The target is a bacterial BrnT family toxin, with the sequence MRFEWDERKRLRNIDKHGLDFRDVFMLFEAPHVIVPSRHSGPEPRSLAIGAIEGRIVTTVFTRRGANRRIISLRSARDDERRHYLQLLS

The starting design, a minibinder, had the sequence MRKEIVKKVIGYRKTPEKVKAYIKRVIEEQAKKGLKFAYYSIELMTASDGSPLWKIEIFFYRQ

In silico complex, binder last:
């Protein structure tokens, strides 16, 4: 599985959330949950909820062939964290 | 040294309770075959009849 992103978005995400897209592989290489996003744009988005270094986080991504394009990476919201814990516990 | 994934088991279940039971069972079955659990992916999808469907992928290292 390969990842791609806009480099300027990666830098903004670090500034805004303190999380680097380069670390997203840790989420996807550990137990995680994927749900559809409510995004109404032309390209479907998905949410993945998992852990990076013990923190429960959410990434918004789209599928691009064999790649996943990372749009954002942030701390999980309360409802997302509850879903993650319910399914993984 | 990072271990490589050597096997993936895919399943589908209709409820979160059945998802958890399936994951537990598959991990136990593969351990008896000498495969070490790595991680899993659980994806919420929609079945053809419109009901929720959970796709599970479970990944294993060689032990």
């Amino acid at each position: 599985m390969r990842f791609e992103w806009d480099e300027r978005k990666r830098l903004r995400n670090i500034d805004k959330h303190g999380l680097d897209f380069r670390d997203v592989f840790m989420l996807f290489e550990a137990p995680h949950v994927i749900v559809p996003s409510r995004h109404s744009g032309p390209e479907p988005r998905s949410l993945a909820i998992g852990a990076i270094e013990g923190r429960i986080v959410t990434t918004v991504f789209t599928r691009r062939g064999a790649n996943r394009r990372i749009i954002s990476l942030r701390s999980a919201r309360d409802d997302e964290r509850r879903h993650y814990l319910q399914l993984l516990s | 040294m990072r271990k490589e994934i050597v096997k993936k088991v895919i399943g589908y279940r209709k409820t979160p309770e059945k998802v958890k039971a399936y994951i537990k069972r598959v991990i136990e079955e593969q351990a008896k075959k000498g495969l070490k659990f790595a991680y899993y992916s659980i994806e919420l999808m929609t079945a053809s009849d419109g009901s929720p469907l959970w796709k599970i992928e479970i990944f294993f290292y060689r032990q």

All structures and effects described here were predicted by computation, and none was measured in an experiment.

The first variant was M1Q+Y39M+S41E. The binder's M1 had no stable contact, Y39 lay against the target's E29, A30 and P31, and S41 hydrogen-bonded to the target's H32. Predicted binding was stronger, making this the reference, the design on which further mutations were built. Q1 stayed free and M39 covered the same patch, while E41 kept the hydrogen bond, reached the target's I34 and formed a salt bridge with its R68. That charge pair plausibly contributed, though it was not tested alone.

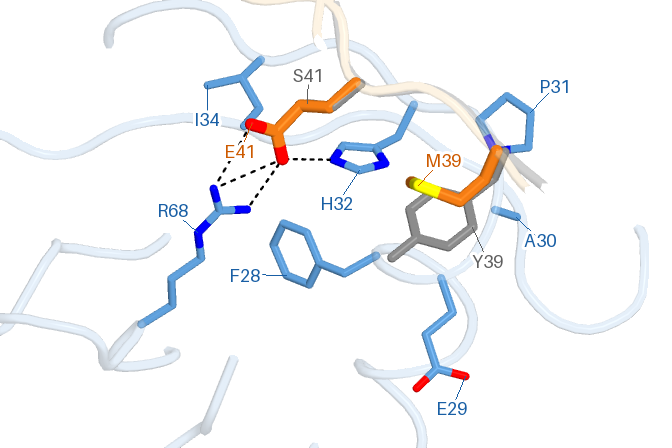
Y39M and S41E beside the target's E29, P31, H32 and R68, with old side chains gray, new ones orange and target residues blue. In every panel, a dashed line is a polar contact in that particular model; some don't hold up in repeat predictions, and the text doesn't count them.

Y40V replaced a tyrosine that touched the target's P31 and L88 and shared a backbone hydrogen bond with its H32. This was expected to help greatly, and it became the reference. V40 kept the P31 contact and the bond, and the binder's I42 now met L88, although its K20 lost a hydrogen bond to the target's Q86. The smaller side chain may have let the surfaces settle together.

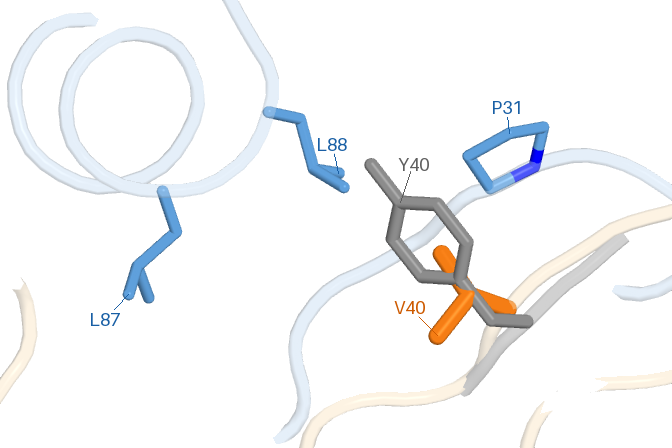
Y40V near the target's P31, L87 and L88.

Next came F37N+M39Y+V40P+W54Y. The first three residues all touched the target's P31, and W54 rested on its L87. Predicted binding strengthened, and the reference took on all four mutations. N37 left the interface, the other three kept their contacts, and the binder's R2 gained contacts with the target's M1, F25 and E29. Proline may have stiffened the strand, but the credit could not be divided.

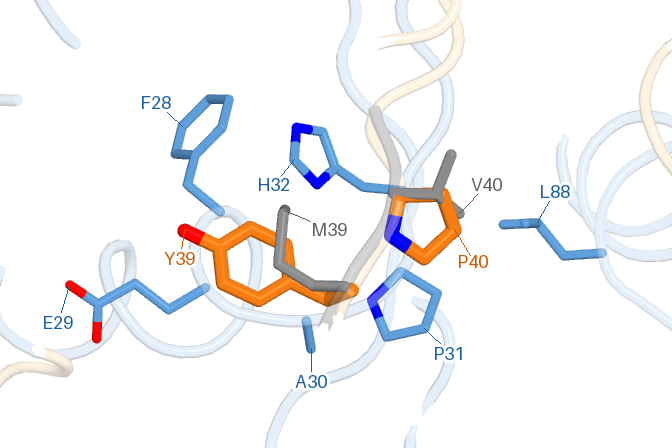
M39Y and V40P by the target's E29, A30, P31 and H32.

K3R+K20R+E41F changed residues that engaged the target's E29, its L87, and its H32, I34 and R68, respectively. Predicted binding was much weaker, so the reference stayed. R3 kept only part of its hold, R20 bonded to the target's S89 instead, and F41 lay along target residues E29 to H32. Losing the R68 salt bridge was one likely cost.

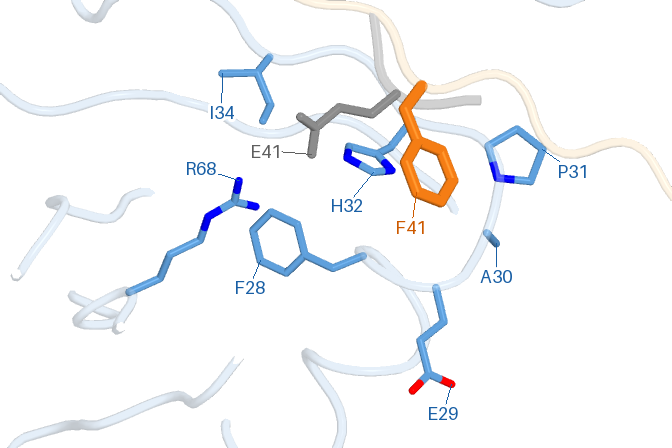
E41F with the target's E29, P31, H32 and R68.

In E41M+E43D+L44K, the original glutamates paired with the target's R68 and R63, and L44 lay on its V35. The combination was expected to hurt badly and was set aside. L44's contacts survived with lysine, but both salt bridges vanished, probably because methionine is uncharged and aspartate too short.

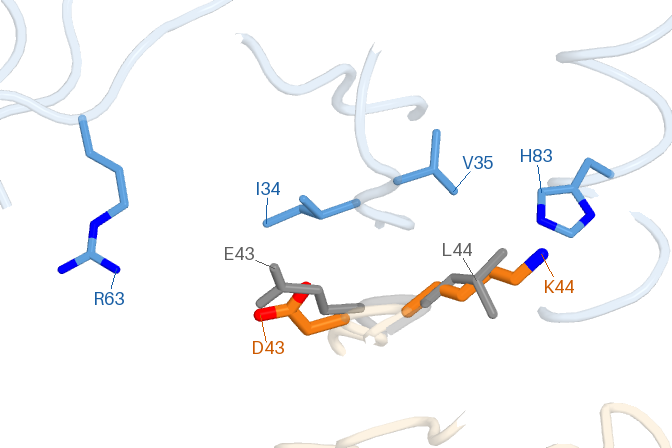
L44K and E43D near the target's I34, V35 and R63.

R2K+K3F+I42L+Y54F altered two residues holding the target's E29 and two resting on its L87. Predicted binding fell far below the reference. No reliable binding arrangement emerged, so the loss could not be traced to particular contacts.

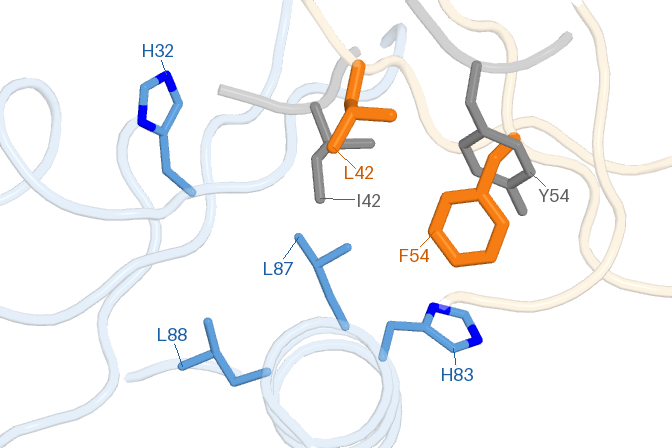
I42L and Y54F beside the target's L87 and L88.

Y39N+E41H+I42V involved the tyrosine over the target's E29 to P31, the partner of its R68, and the isoleucine against its L87 and L88. These mutations were expected to hurt severely. The binder's placement became uncertain, perhaps because it gave up nonpolar surface and a charge together.

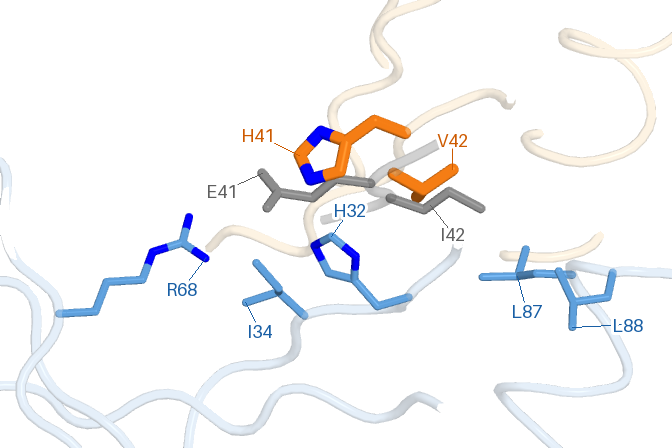
I42V and E41H near the target's H32, R68, L87 and L88.

E43F, on its own, replaced the glutamate that touched the target's I34 and paired with its R63. The result was much weaker predicted binding. F43 lay against the target's I34 and P36, but the added nonpolar contact apparently could not replace the salt bridge.

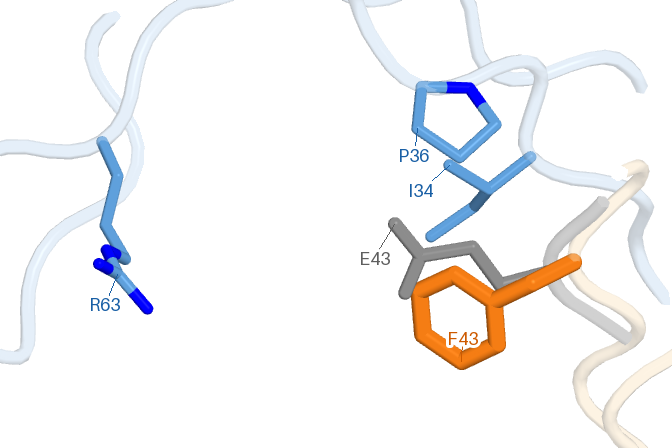
E43F among the target's I34, P36 and R63.

With Q1H+K3Q+K20Y+I42Q, the residues exchanged had grazed the target's F25, bonded to its E29, and, for the last two, touched its L87. Predicted binding weakened sharply. The binder sat differently, and none of the new residues made a lasting contact. A polar glutamine may have been poorly suited to the target's leucines.

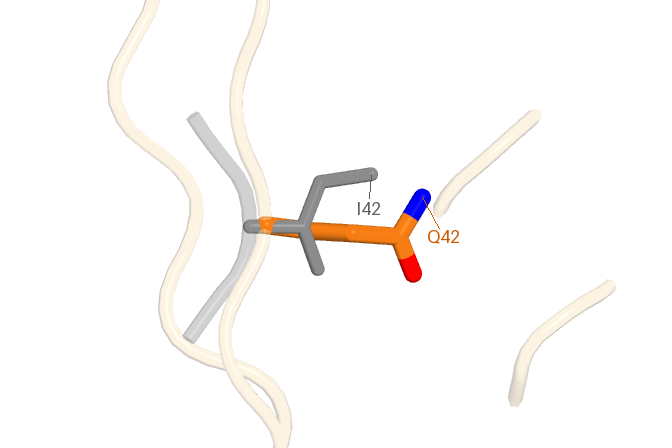
I42Q, with the reference laid onto the variant's pose and no target residue near enough to draw.

Y39N was then tried alone, removing the ring that covered the target's E29, A30 and P31. It was expected to hurt considerably. N39 hydrogen-bonded to the backbone of the target's F28 but missed P31, and the binder's R2 lost several contacts. Since methionine had also reached P31, the position seemed to need a large side chain with nonpolar surface.

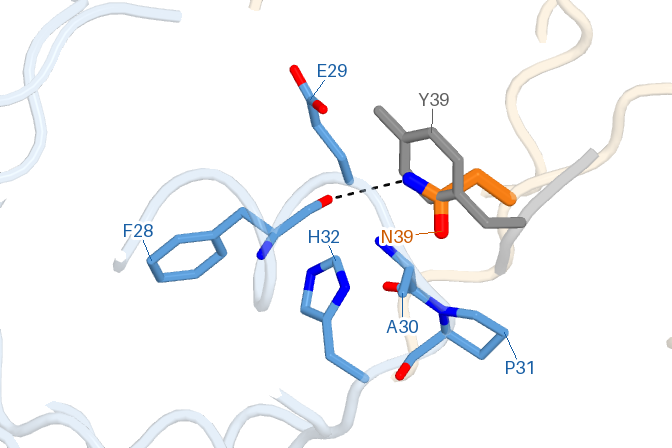
Y39N alongside the target's F28, E29, A30 and P31.

In Q1M+R2K+P16K, the binder's Q1 had only brushed the target's F25, R2 had engaged the target's M1, F25 and E29, and P16 had rested on its Q86 and L87. Predicted binding was weaker. K16 gained a hydrogen bond to Q86, but K2 scarcely reached E29. Lysine kept the charge, yet seemed unable to match arginine's broad, hydrogen-bonding tip.

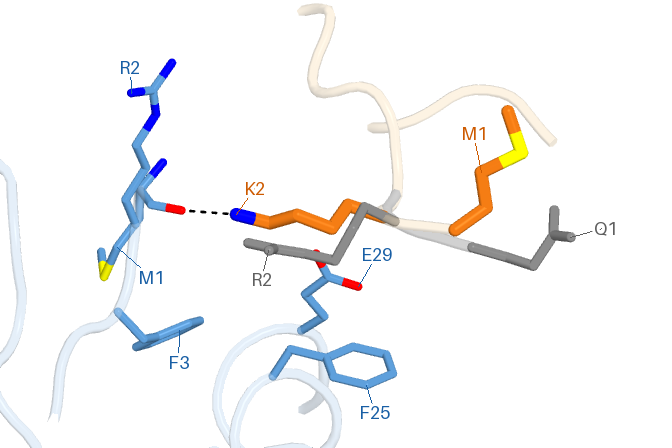
The binder's R2K and Q1M near the target's M1, F25 and E29.

R2K+P16L+E41S changed the binder's salt-bridge partners for the target's E29 and R68, along with the proline on its Q86 and L87. A large drop in predicted binding followed. L16 preserved the proline's contacts and S41 still bonded to the target's H32, but both salt bridges were gone, which probably mattered. The binder's V19 and Y54 also left L87.

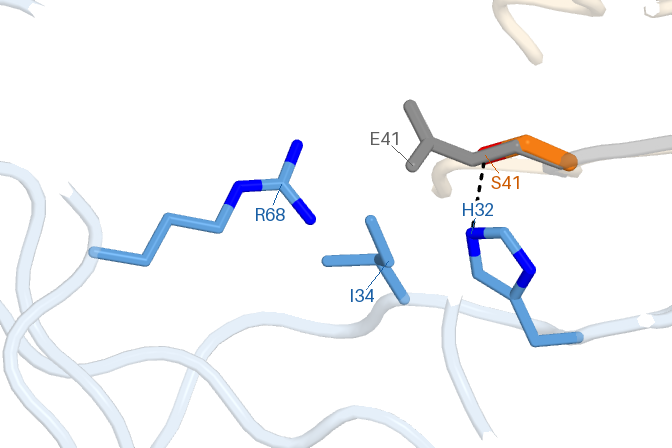
E41S next to the target's H32, I34 and R68.

R2K+Y39R+I42V replaced two residues at the target's E29 and the isoleucine spanning its L87 and L88. The set was expected to hurt greatly. K2 and the binder's K3 both let go, R39 missed the target's P31, and the shorter V42 no longer reached L88. Any of these losses could have contributed.

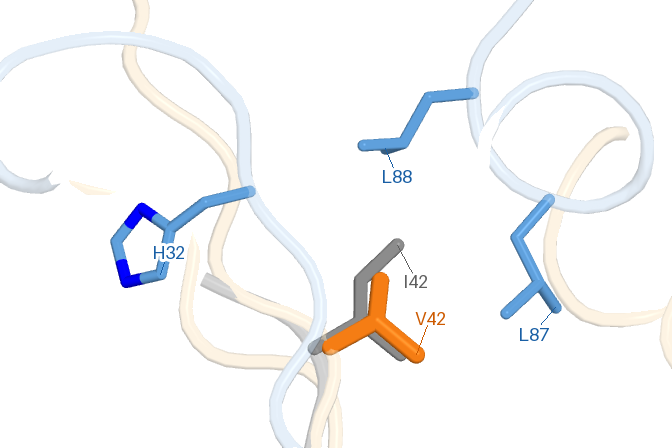
I42V facing the target's H32, L87 and L88.

Q1M+K7L+V9I involved residues with no firm target contact, Q1 merely skimming the target's F25. Predicted binding came out weaker. None of the replacements engaged the target, and the contacts offered no clear explanation.

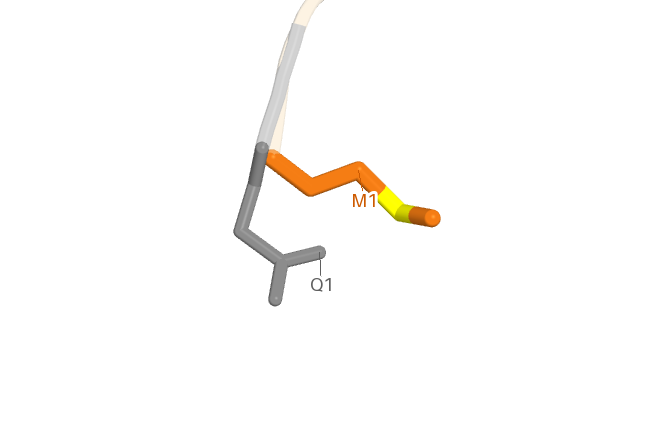
The binder's Q1M, with no target residue close enough to draw.

In R2F+K20E+Y39W+E43F, the outgoing residues touched the target's E29, L87, P31 and R63, respectively. Predicted binding was far weaker, and the complex could not be modelled with confidence. E43F had been costly alone and may have been so here.

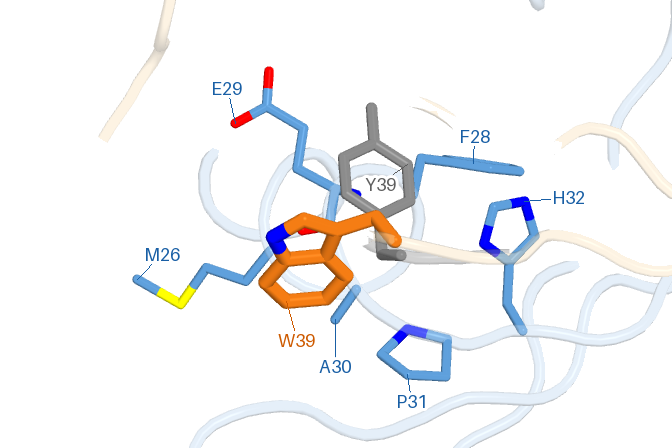
Y39W near the target's E29, A30 and P31, with the variant laid onto the reference pose.

K3M+P40G+E41D+Y54W changed the binder's contacts with the target's E29, P31, R68 and L87, in that order. This was expected to hurt substantially. No dependable pose was found; a flexible glycine beside a shortened acid might have loosened the binding strand.

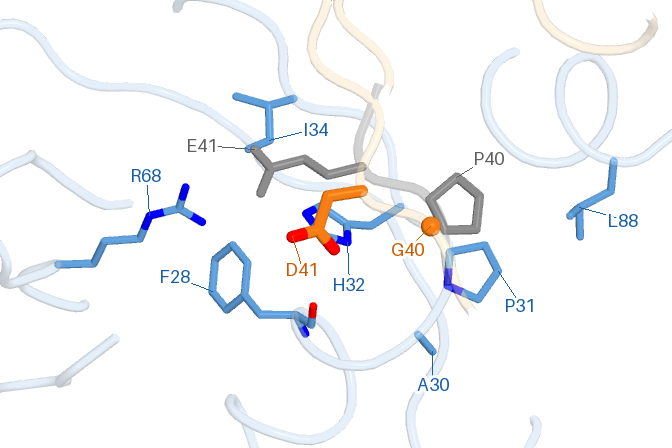
E41D and P40G by the target's P31, H32 and R68.

I42T altered only the isoleucine, which lay against the target's L87 and L88 and shared backbone hydrogen bonds with its H32 and I34. Predicted binding was much weaker. T42 kept the backbone bonds but touched neither leucine, suggesting that strand pairing needed the support of hydrophobic packing.

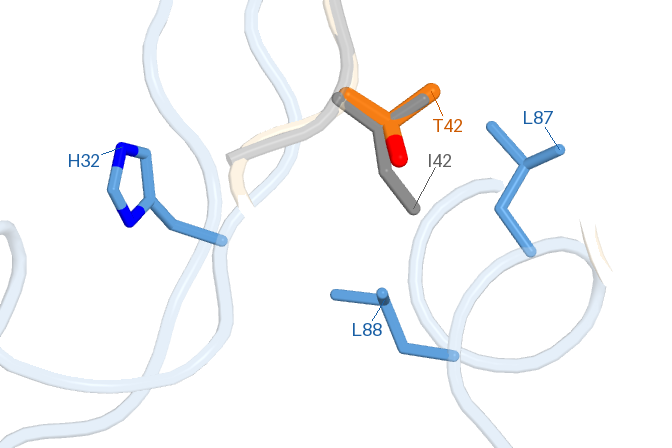
I42T beside the target's H32, L87 and L88.

Y39E+I42A+E43N+L44Q exchanged side chains contacting the target's P31, its two leucines, its R63 and its V35. Together they were expected to hurt heavily. The binder had no well-defined position, consistent with losing much of the strand's nonpolar surface and a charge pair.

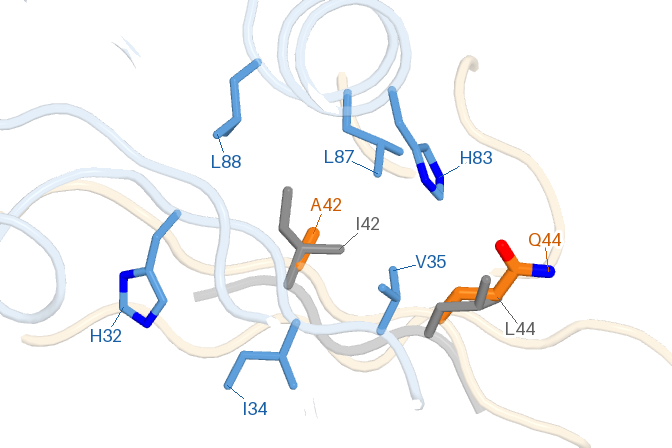
I42A and L44Q near the target's I34, V35, L87 and L88, with the variant laid onto the reference pose.

K3P+P40D+E41L+I42P replaced the lysine on the target's E29 and three consecutive residues along its H32 and I34. Predicted binding dropped steeply, and the pose was unresolved. Proline at 42 lacks the backbone NH used in strand pairing, one possible cause among several.

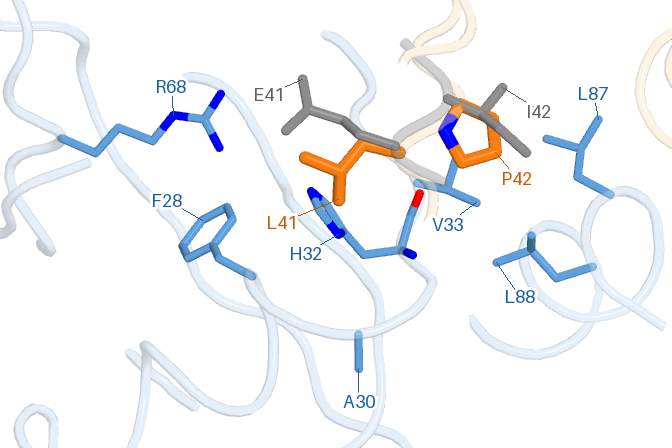
I42P and E41L near the target's H32, R68, L87 and L88, with the variant laid onto the reference pose.

The best design was therefore the third variant, which differed from the start by M1Q+F37N+Y40P+S41E+W54Y and had far stronger predicted binding. Its sequence was QRKEIVKKVIGYRKTPEKVKAYIKRVIEEQAKKGLKNAYPEIELMTASDGSPLYKIEIFFYRQ

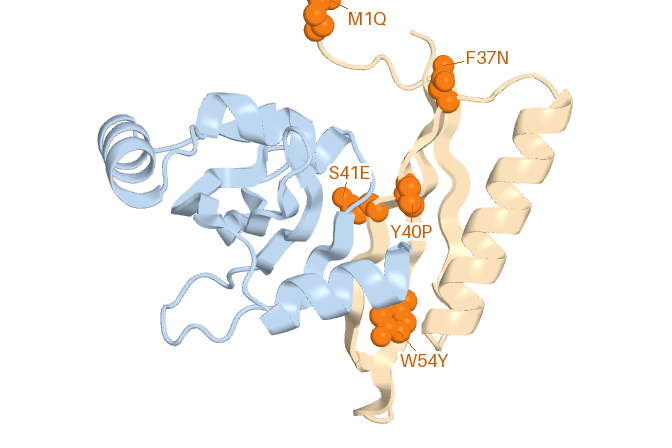
The final complex, with the target pale blue, the binder pale orange and side chains that differ from the start as orange spheres.

Overall, the predictions favored a binder strand paired with the target's H32 and I34 through the backbones of positions 40, 42 and 44. They favored a large residue such as tyrosine at 39 over the target's P31, and a compact valine or proline at 40. Isoleucine at 42 met the target's L87 and L88, with the binder's P16, V19, K20 and Y54 also gathered on L87, while its L44 covered the target's V35. Glutamates at 41 and 43 suited the target's R68 and R63, and the binder's R2 and K3 held the target's E29, although several of these preferences rested on combined mutations. The clearest things to avoid, according to the single mutations, were a small polar residue at 39 or 42, a bulky tyrosine at 40, and trading the charge at 43 for an aromatic ring.